The target is a DUF4251 domain-containing protein from Hymenobacter.

Target sequence: MLQRTCALAGLMTLSIAASGQSTKASRTTPPRPVDAGSTAARSTAAAAAPAAKLPAQFFGTHTYVAYVIFDPNHSSQPTRTRGVGGTLWLGPAGTYEKKLKIPGPYGPYTFNESGRYTVKGNRINFTYAESKGQPVSYGGTFHFDTASLSMGMILNEDEKGGREVFGLVVKGTENVERAFDDNGNVTIK

Starting minibinder sequence: GKETLRIIIKRENKVLLEAEVELADDGNFKFPPDFYDALKKLVKNDDDDDDDDDDDDDDEEKEEEMLEQLKILLSYLKFKLRRRRR

Predicted complex (target, then binder):
């Protein structure tokens, strides 16, 4: 269960919590915190060797700079978010740490997550443990562009074309303007 | 089962809005019938003065931005709920 506190003038907070199939979580009322406590100890993926020939700059810290949501059941037009931020650290031994920031009504929400990732070809997969230790995995396609030091990821694509597209840049290069298209392809402006 | 999200808005430990939002099979969120009206009332009261409501353009823009940001957060959480388990 994920809970976020946004610091805003007026001391208001917004909490959003997933209930899953469990019907017992609401009896005691407090939303359960879901994030941050994820541990890599429950990853079921063996430590995968990194895919051959990934550039050195793929490993390390990237900054989130773009997030596009495709939800065809809701709208034929994608939603381009504004103000996404935070970081994704990709370790060379197959560990990761995600600190995604999405703006909300009372300030940004931070979604923390850590675990293991694997790369095979142009596909990336993340595995982490939920607060009860249950393994969770997700992934998609990615492309790291060495010329622009940028990465696009298309995650969680479903059969109807719903998906998340993230654009990231190597940390320290955020001052270079980039344009990410709806598929995560990048050009330097 | 059912995939649901519980939304809670608080001020100083007092719950101002609590709602359960169900993710339907078609991928849309089903909000409680009064949810939008409750959210609109909460946004107007967030200014902490009884409205004179003389300038409703600013209130409408604030309400629209708040709703858009909430929809974005809910969409992210929808994808998060649909991640593979096991």
């Amino acid at each position: 269960m994920l809970q976020r506190t946004c610091a805003l003038a007026g001391l208001m907070t917004l909490s959003i919590a997933a209930s899953g199939q469990s019907t017992k979580a609401s009896r005691t009322t407090p939303p359960r915190p879901v994030d941050a406590g994820s541990t890599a100890a429950r990853s079921t993926a063996a430590a995968a060797a990194p895919a051959a020939k990934l550039p050195a700059q793929f490993f390390g810290t990237h900054t989130y700079v773009a997030y596009v949501i495709f939800d065809p059941n809701h709208s034929s037009q994608p939603t381009r978010t504004r103000g996404v931020g935070g970081t994704l650290w990709l370790g060379p031994a197959g560990t990761y740490e995600k600190k995604l920031k999405i703006p909300g009504p009372y300030g940004p929400y931070t979604f923390n997550e850590s675990g293991r990732y694997t790369v095979k070809g142009n596909r990336i997969n993340f595995t982490y443990a939920e607060s009860k230790g249950q393994p969770v995995s997700y992934g998609g396609t990615f492309h790291f562009d060495t010329a622009s030091l940028s990465m696009g990821m298309i995650l969680n694509e479903d059969e109807k074309g719903g998906r998340e597209v993230f654009g990231l840049v190597v940390k320290g290069t955020e001052n270079v303007e980039r344009a990410f298209d709806d598929n995560g392809n990048v050009t330097i402006k | 089962g059912k995939e649901t999200l519980r939304i809670i808005i608080k001020r100083e430990n007092k719950v101002l809005l609590e709602a359960e939002v169900e993710l339907a099979d078609d991928g849309n969120f089903k909000f409680p019938p009064d949810f939008y009206d409750a959210l609109k009332k909460l946004v107007k009261n967030d200014d902490d003065d009884d409205d004179d409501d003389d300038d409703d353009d600013d209130d409408e823009e604030k309400e629209e931005e708040m709703l858009e940001q909430l929809k974005i957060l809910l969409s992210y959480l929808k994808f998060k709920l649909r991640r593979r388990r096991r």

All structures and binding outcomes here are computed predictions, and none has been measured in an experiment.

## Trial 1

Q: Binder L5, in the first strand, rests on target I16 and A18, while binder S75, in the second helix, touches target I69. Is complex formation predicted to be favoured or disfavoured by L5I with S75I?

A: Favoured. Binder I75 covers target I69, D71 and H74, although I5 keeps only target A18. Binder E12 also gains a backbone hydrogen bond to target L11. The larger side chain at 75 may bury more surface, but neither swap is tested alone. This variant becomes the current lead.

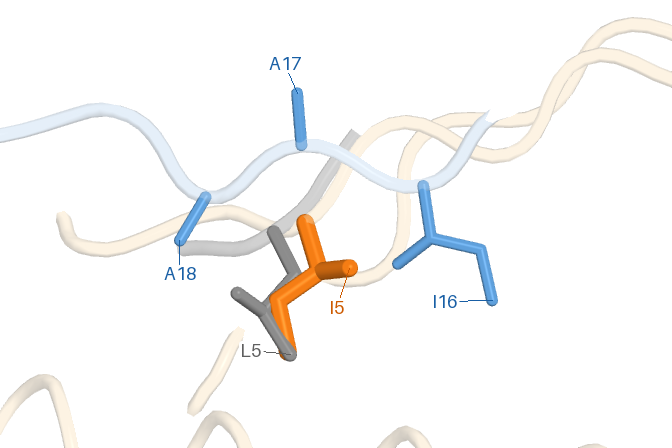
L5I beside target I16, A17 and A18, with the old side chain gray, the new one orange and target residues blue. These views use one predicted model apiece and draw its polar contacts as dashes; the text goes by what most predictions agree on, which may be fewer bonds.

## Trial 2

Q: Binder loop residue D46 grazes target M12. In the binder's tail, R84 pairs backbones with target S137, and R85 forms a salt bridge with target E130. State whether D46N, R84I and R85M together look favourable or unfavourable for predicted binding.

A: Strongly unfavourable. N46 settles against target M12 and I84 against target V136, but the backbone pairing and salt bridge disappear. Losing these polar links probably outweighs the new packing.

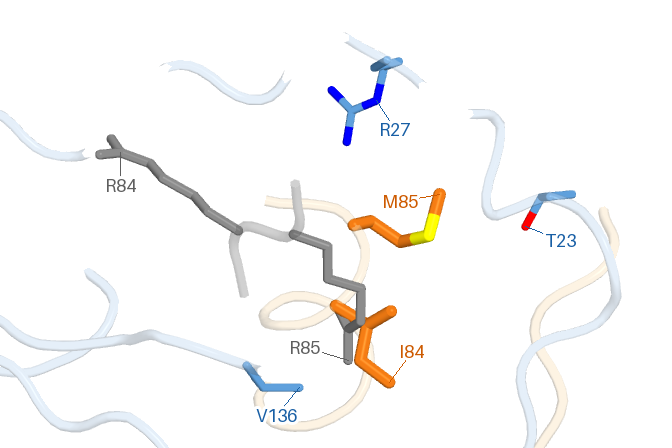
R85M and R84I with target T23, R27 and V136, the old binder overlaid on the new pose.

## Trial 3

Q: Binder E3, in the first strand, brushes target S19 and Q21. On the second helix, L77 touches target I16, and F79 lies against target N156 and G162 to E164. Is the E3G, L77Y, F79W variant predicted to bind worse than the current lead?

A: Yes, it is worse. G3 has no lasting contact, W79 keeps the same partners, and Y77 adds target F111 and a hydrogen bond to the target I16 backbone. The bigger rings may crowd the interface, or glycine may loosen the strand.

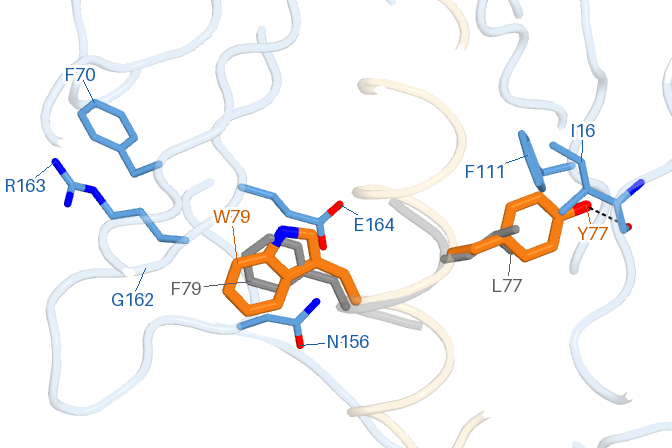
F79W and L77Y among target I16, F111, N156 and G162 to E164.

## Trial 4

Q: Binder K14, in the second strand, has no stable target partner. On the second helix, Q69 meets target G104 and P105, and I75 meets target I69, D71 and H74. Any predicted binding penalty from K14V, Q69V and I75S?

A: Yes, a penalty. V14 stays unengaged, V69 shifts to target P103 and G104, and S75 retains only target I69. The bond from binder E12 to target L11 also goes. This fits a benefit from isoleucine at 75, without isolating it.

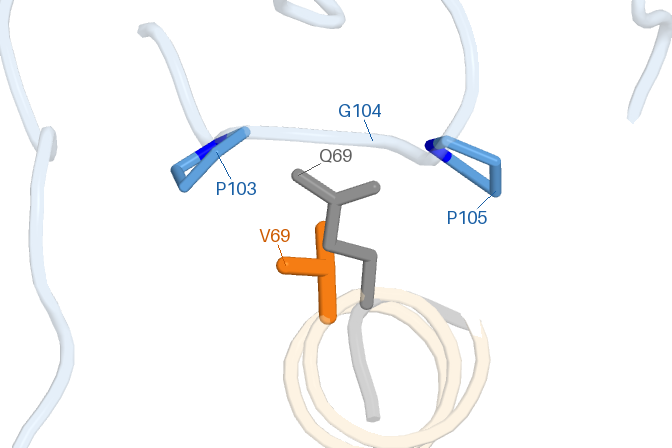
Q69V beside target P103, G104 and P105.

## Trial 5

Q: Binder Q69 sits against the target loop at G104 and P105. Summarise the predicted binding consequence of Q69E alone.

A: Enhanced binding. E69 keeps the same neighbours. Elsewhere, binder I5 and I7 reach target I16, and binder D26 gains a backbone hydrogen bond to target K160. Glutamate adds negative charge with little change in shape, so electrostatics may contribute, but its own contacts do not explain the gain. Q69E joins the current lead.

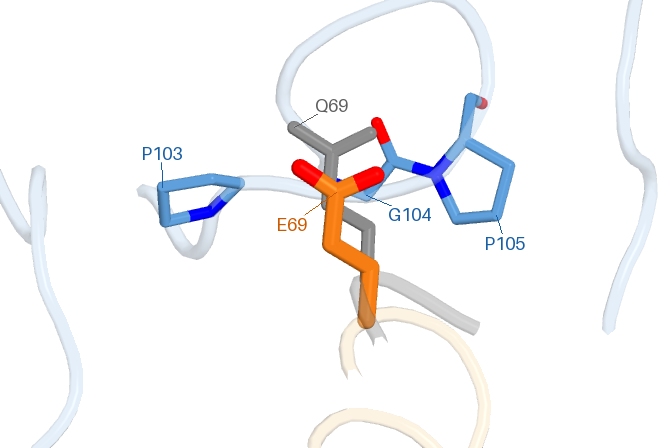
Q69E beside target P103, G104 and P105.

## Trial 6

Q: Binder K10, in the first strand, pairs backbones with target T13. Would K10M tighten or loosen the modelled grip on the target?

A: Loosen it. M10 preserves the pairing, while binder D26 loses its bond to target K160. Lysine's charge or polarity may matter, though the local contacts show no clear cause.

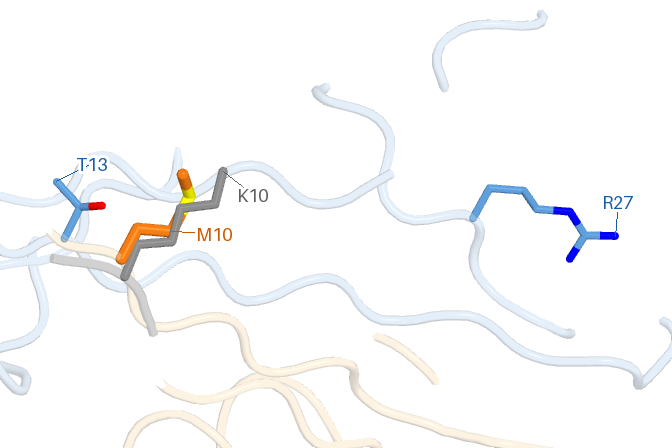
K10M with target T13 and R27.

## Trial 7

Q: Binder I9, in the first strand, nestles against target L14 and Y106, and loop residue E12 pairs backbones with target L11. Is complex formation predicted to be favoured or disfavoured by I9M with E12F?

A: Heavily disfavoured. The binder shifts position, M9 loses its hold on the target, and F12 lands on target H74. Binder T4 and I5 also lose their links to the target strand. Either swap could be upsetting the alignment of the paired strands.

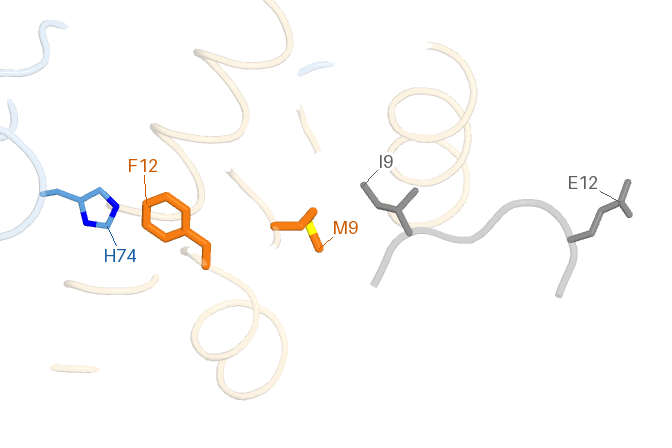
I9M and E12F with target H74, the old binder overlaid on the new pose.

## Trial 8

Q: Binder R6, in the first strand, shares a backbone hydrogen bond with target A17. State whether R6E is favourable or unfavourable for predicted binding.

A: Neither; it looks neutral. E6 keeps that bond, and binder L70 picks up target L14 and P105. The charge reversal is probably tolerated because this position binds through its main chain. The current lead retains R6.

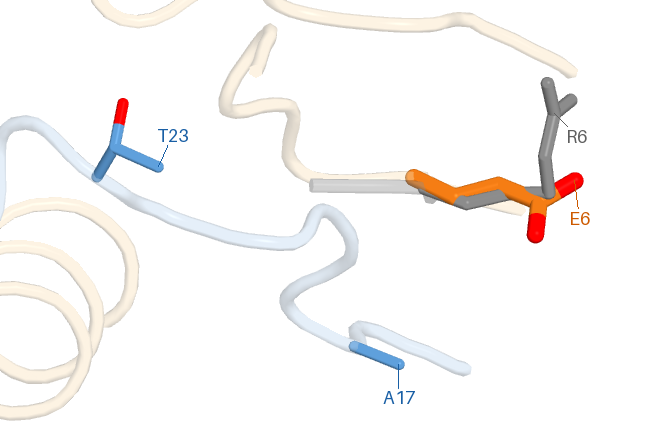
R6E with target A17 and T23.

## Trial 9

Q: In the binder's tail, R84 pairs backbones with target S137. Any predicted binding penalty from R84L alone?

A: Yes, a large one. L84 leans on target V136 and gives up the pairing, as isoleucine does in trial 2. Binder I5, I7 and E12 lose contacts too. Arginine may help hold the tail in a shape that allows pairing, so a side chain can matter even where the visible bond uses the backbone.

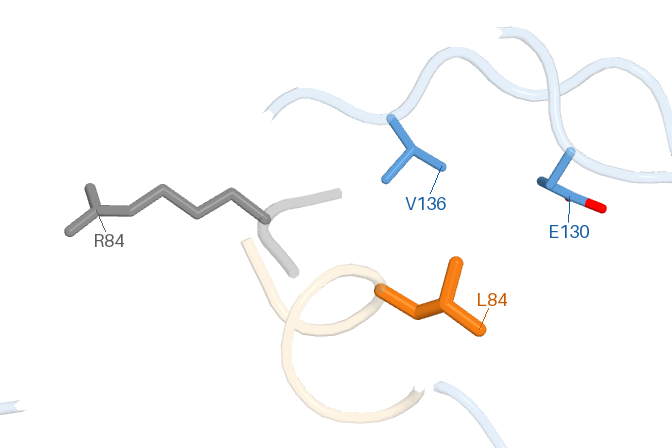
R84L with target E130 and V136, the old binder overlaid on the new pose.

## Trial 10

Q: Binder E12, just past the first strand, bonds through its backbone to target L11. Would E12L tighten or loosen the predicted grip?

A: Loosen it. L12 keeps the bond and adds packing against target L11, but binder I5, I7 and L74 all lose target I16. The local hydrophobic gain seems to cost a better fit further along the strand.

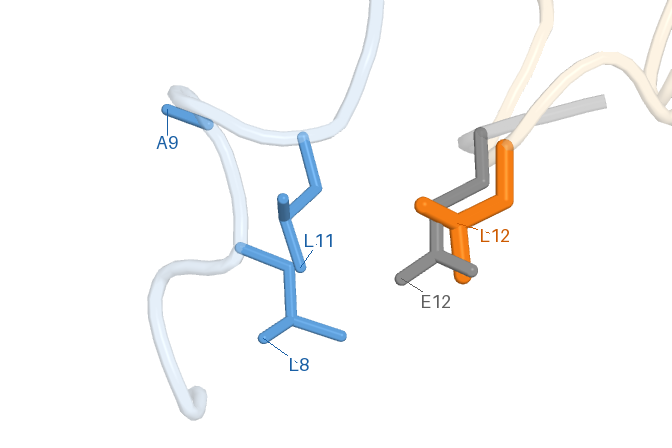
E12L beside target L8, A9 and L11.

## Trial 11

Q: Near the binder's N-terminus, K2 skims target S19 and G20. Binder V43, in the first helix, has no lasting target contact, and L81, in the second, touches target A18. Summarise the predicted binding consequence of K2Y, V43F and L81I.

A: Enhanced binding. F43 reaches target P105 and Y106, I81 keeps target A18, and Y2 is unengaged. Binder N28 gains a hydrogen bond to target N73, and binder K71 meets target H74. An aromatic ring suits a proline and tyrosine surface, making F43 a plausible but unproven cause. All three swaps enter the current lead.

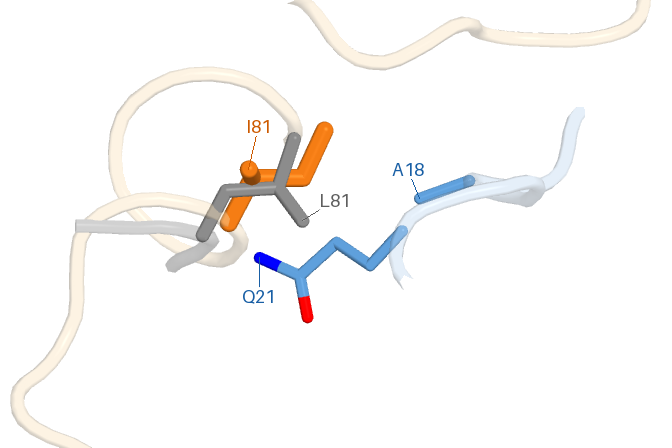
L81I with target A18 and Q21.

## Trial 12

Q: Binder R6 still pairs backbones with target A17. Is complex formation predicted to be favoured or disfavoured by R6S?

A: Neither; formation is essentially unaffected. S6 maintains the pairing, and binder R85 gains contact with target Q134. With positive, negative and small polar residues performing alike, this side chain appears to contribute little. The current lead stands.

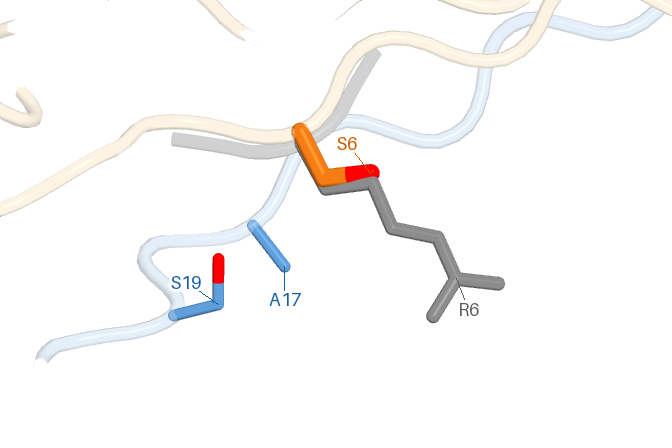
R6S beside target A17 and S19.

## Trial 13

Q: In the binder's first strand, T4 bonds to target S19 through both backbone and side chain, and R6 pairs with target A17. Binder I81 touches target A18. State whether T4V, R6S and I81L together are favourable or unfavourable for predicted binding.

A: Neither; they look neutral. V4 lacks the hydroxyl for the side-chain bond, but the backbone pairing survives, and L81 still meets target A18. That hydroxyl seems dispensable, and position 81 appears to accept either isomer. These swaps are not kept.

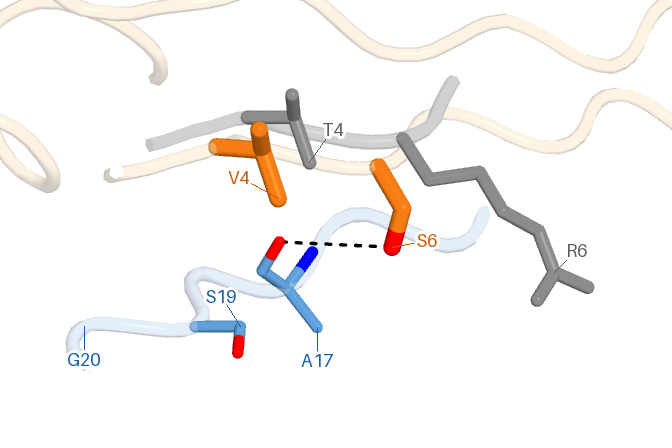
T4V and R6S along target A17, S19 and G20.

## Trial 14

Q: Binder loop residue D26 makes backbone hydrogen bonds to target N73 and K160. Binder L73, in the second helix, sits among target I102, Y109 and F111. Is the D26E, L73I variant predicted to bind worse than the current lead?

A: Yes, far worse. I73 keeps the same partners, but E26 loses target K160, and binder I7, E12 and N28 shed contacts. Isoleucine branches closer to the backbone than leucine and may seat the helix differently, though D26E could also be responsible.

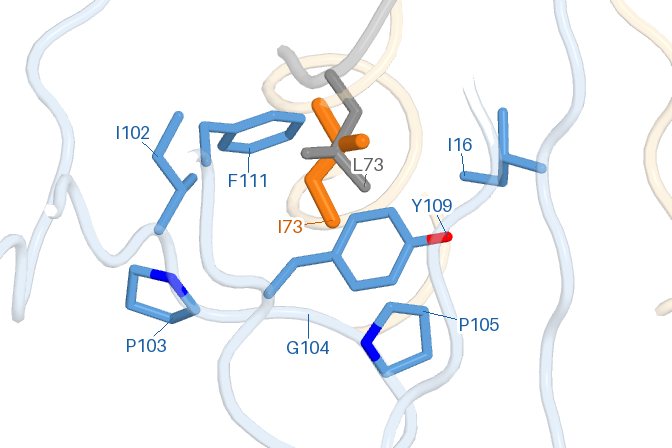
L73I among target I16, I102, Y109 and F111.

## Trial 15

Q: Binder I8, in the first strand, pairs backbones with target S15, as tail residue R84 does with target S137. Binder D58, in the second helix, has no stable target partner. Any predicted binding penalty from I8T, D58E and R84I?

A: Yes, a severe one. T8 stays paired and E58 stays unengaged, but I84 loses target S137 and only grazes V136. Binder I5 and I7 also leave target I16. Given trial 9, the missing arginine is the likeliest cause.

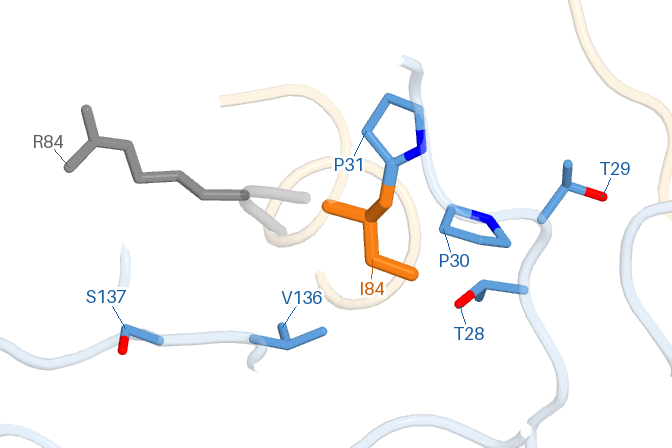
R84I with target T28 to P31, V136 and S137.

## Trial 16

Q: Binder R11, ending the first strand, lies against target M12. In the second helix, E65 has no steady partner, while I72 contacts target I69, T79 and T81. Summarise the predicted binding consequence of R11F, E65M and I72L.

A: Greatly reduced binding. The binder moves on the target: F11 adds target L11, M65 remains unengaged, and L72 trades target T79 for I102 and P103. The new hydrophobic contacts may pull it out of position, although no single swap can be blamed.

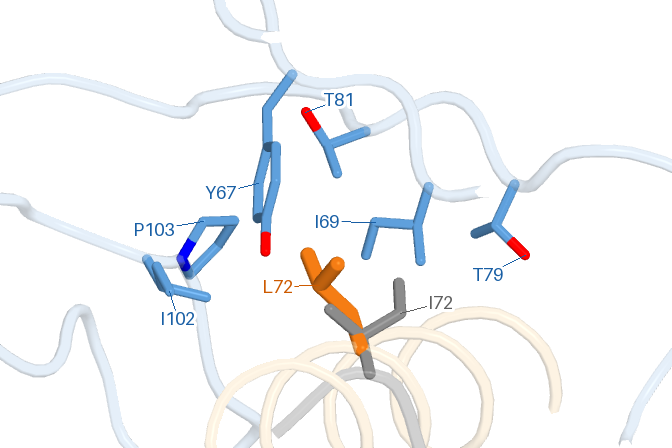
I72L among target Y67, I69, T79, T81, I102 and P103.

## Trial 17

Q: Binder K71, in the second helix, touches and hydrogen-bonds to target H74. Would K71R tighten or loosen the modelled grip?

A: Neither, likely. R71 still rests on target H74 but lacks the hydrogen bond, which suggests that bond adds little. The current lead keeps K71.

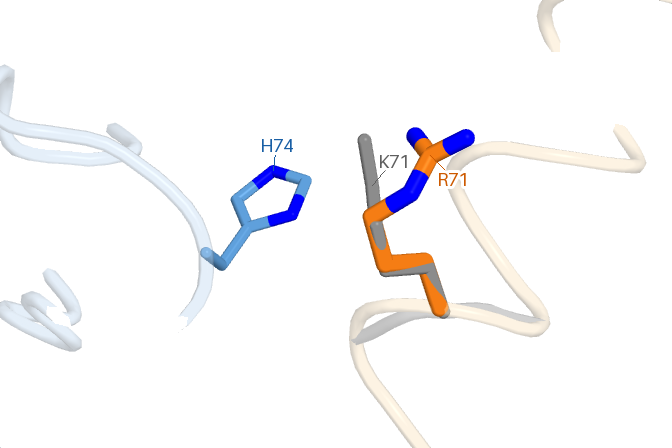
K71R beside target H74.

## Trial 18

Q: Binder I8 and R84 pair backbones with target S15 and S137 respectively, and binder I72 fits against target I69, T79 and T81. Is complex formation predicted to be favoured or disfavoured by I8T, I72V and R84I?

A: Strongly disfavoured. T8 remains paired, but the shorter V72 reaches only target T81, and I84 again loses target S137. Replacing R84 could account for the drop, so the cost of thinner packing at 72 is uncertain.

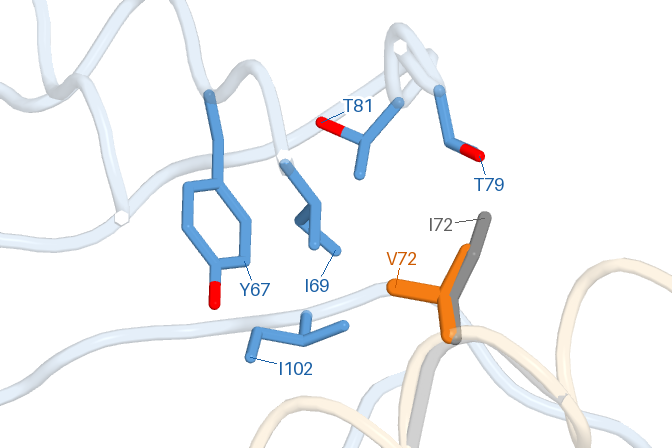
I72V among target Y67, I69, T79, T81 and I102.

## The resulting design

The best design overall comes from trial 11 and carries K2Y, L5I, V43F, Q69E, S75I and L81I. Its interface is confidently modelled, and it is predicted to bind far better than the starting design.

Final sequence: GYETIRIIIKRENKVLLEAEVELADDGNFKFPPDFYDALKKLFKNDDDDDDDDDDDDDDEEKEEEMLEELKILLIYLKFKIRRRRR

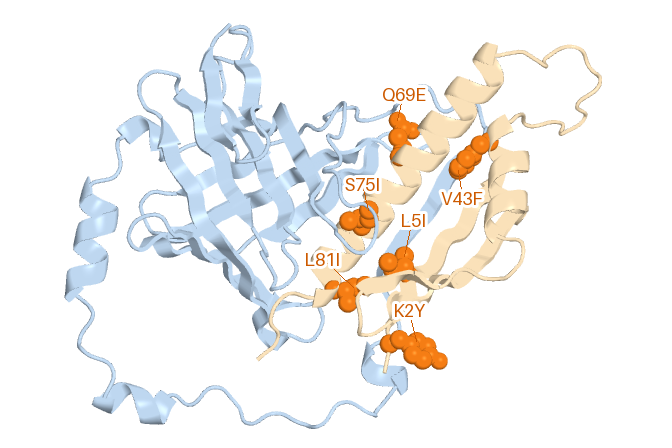
The whole final complex, with the target pale blue, the binder pale orange and the side chains that differ from the start as orange spheres.

## What this target wants

The predictions favour a binder strand whose positions 4, 6, 8 and 10, with loop position 12, pair backbones along target S19 to L11. Binder I5, I7 and I9 supply hydrophobic packing on target I16, L14 and Y106. Positions 4 and 6 tolerate the swaps tried, whereas K10 and E12 fare better than their hydrophobic replacements.

On the second helix, the favoured design places I72, L73 and I75 against the target surface around I69, I102 and F111, with glutamate at binder position 69 and leucine or isoleucine at 81. Binder F43 covers target P105 and Y106. Most of these preferences come from combined swaps and remain tentative. Binder Y76 adds aromatic packing, and K78 and R83 form salt bridges with target D71 and E113, though these positions are untested.

In the tail, the predictions clearly favour R84, paired with target S137, and possibly R85, bridging to target E130. They argue against hydrophobic replacements at 84 and, less certainly, against larger rings at 77 and 79 or reshaped side chains at 9, 72 and 73.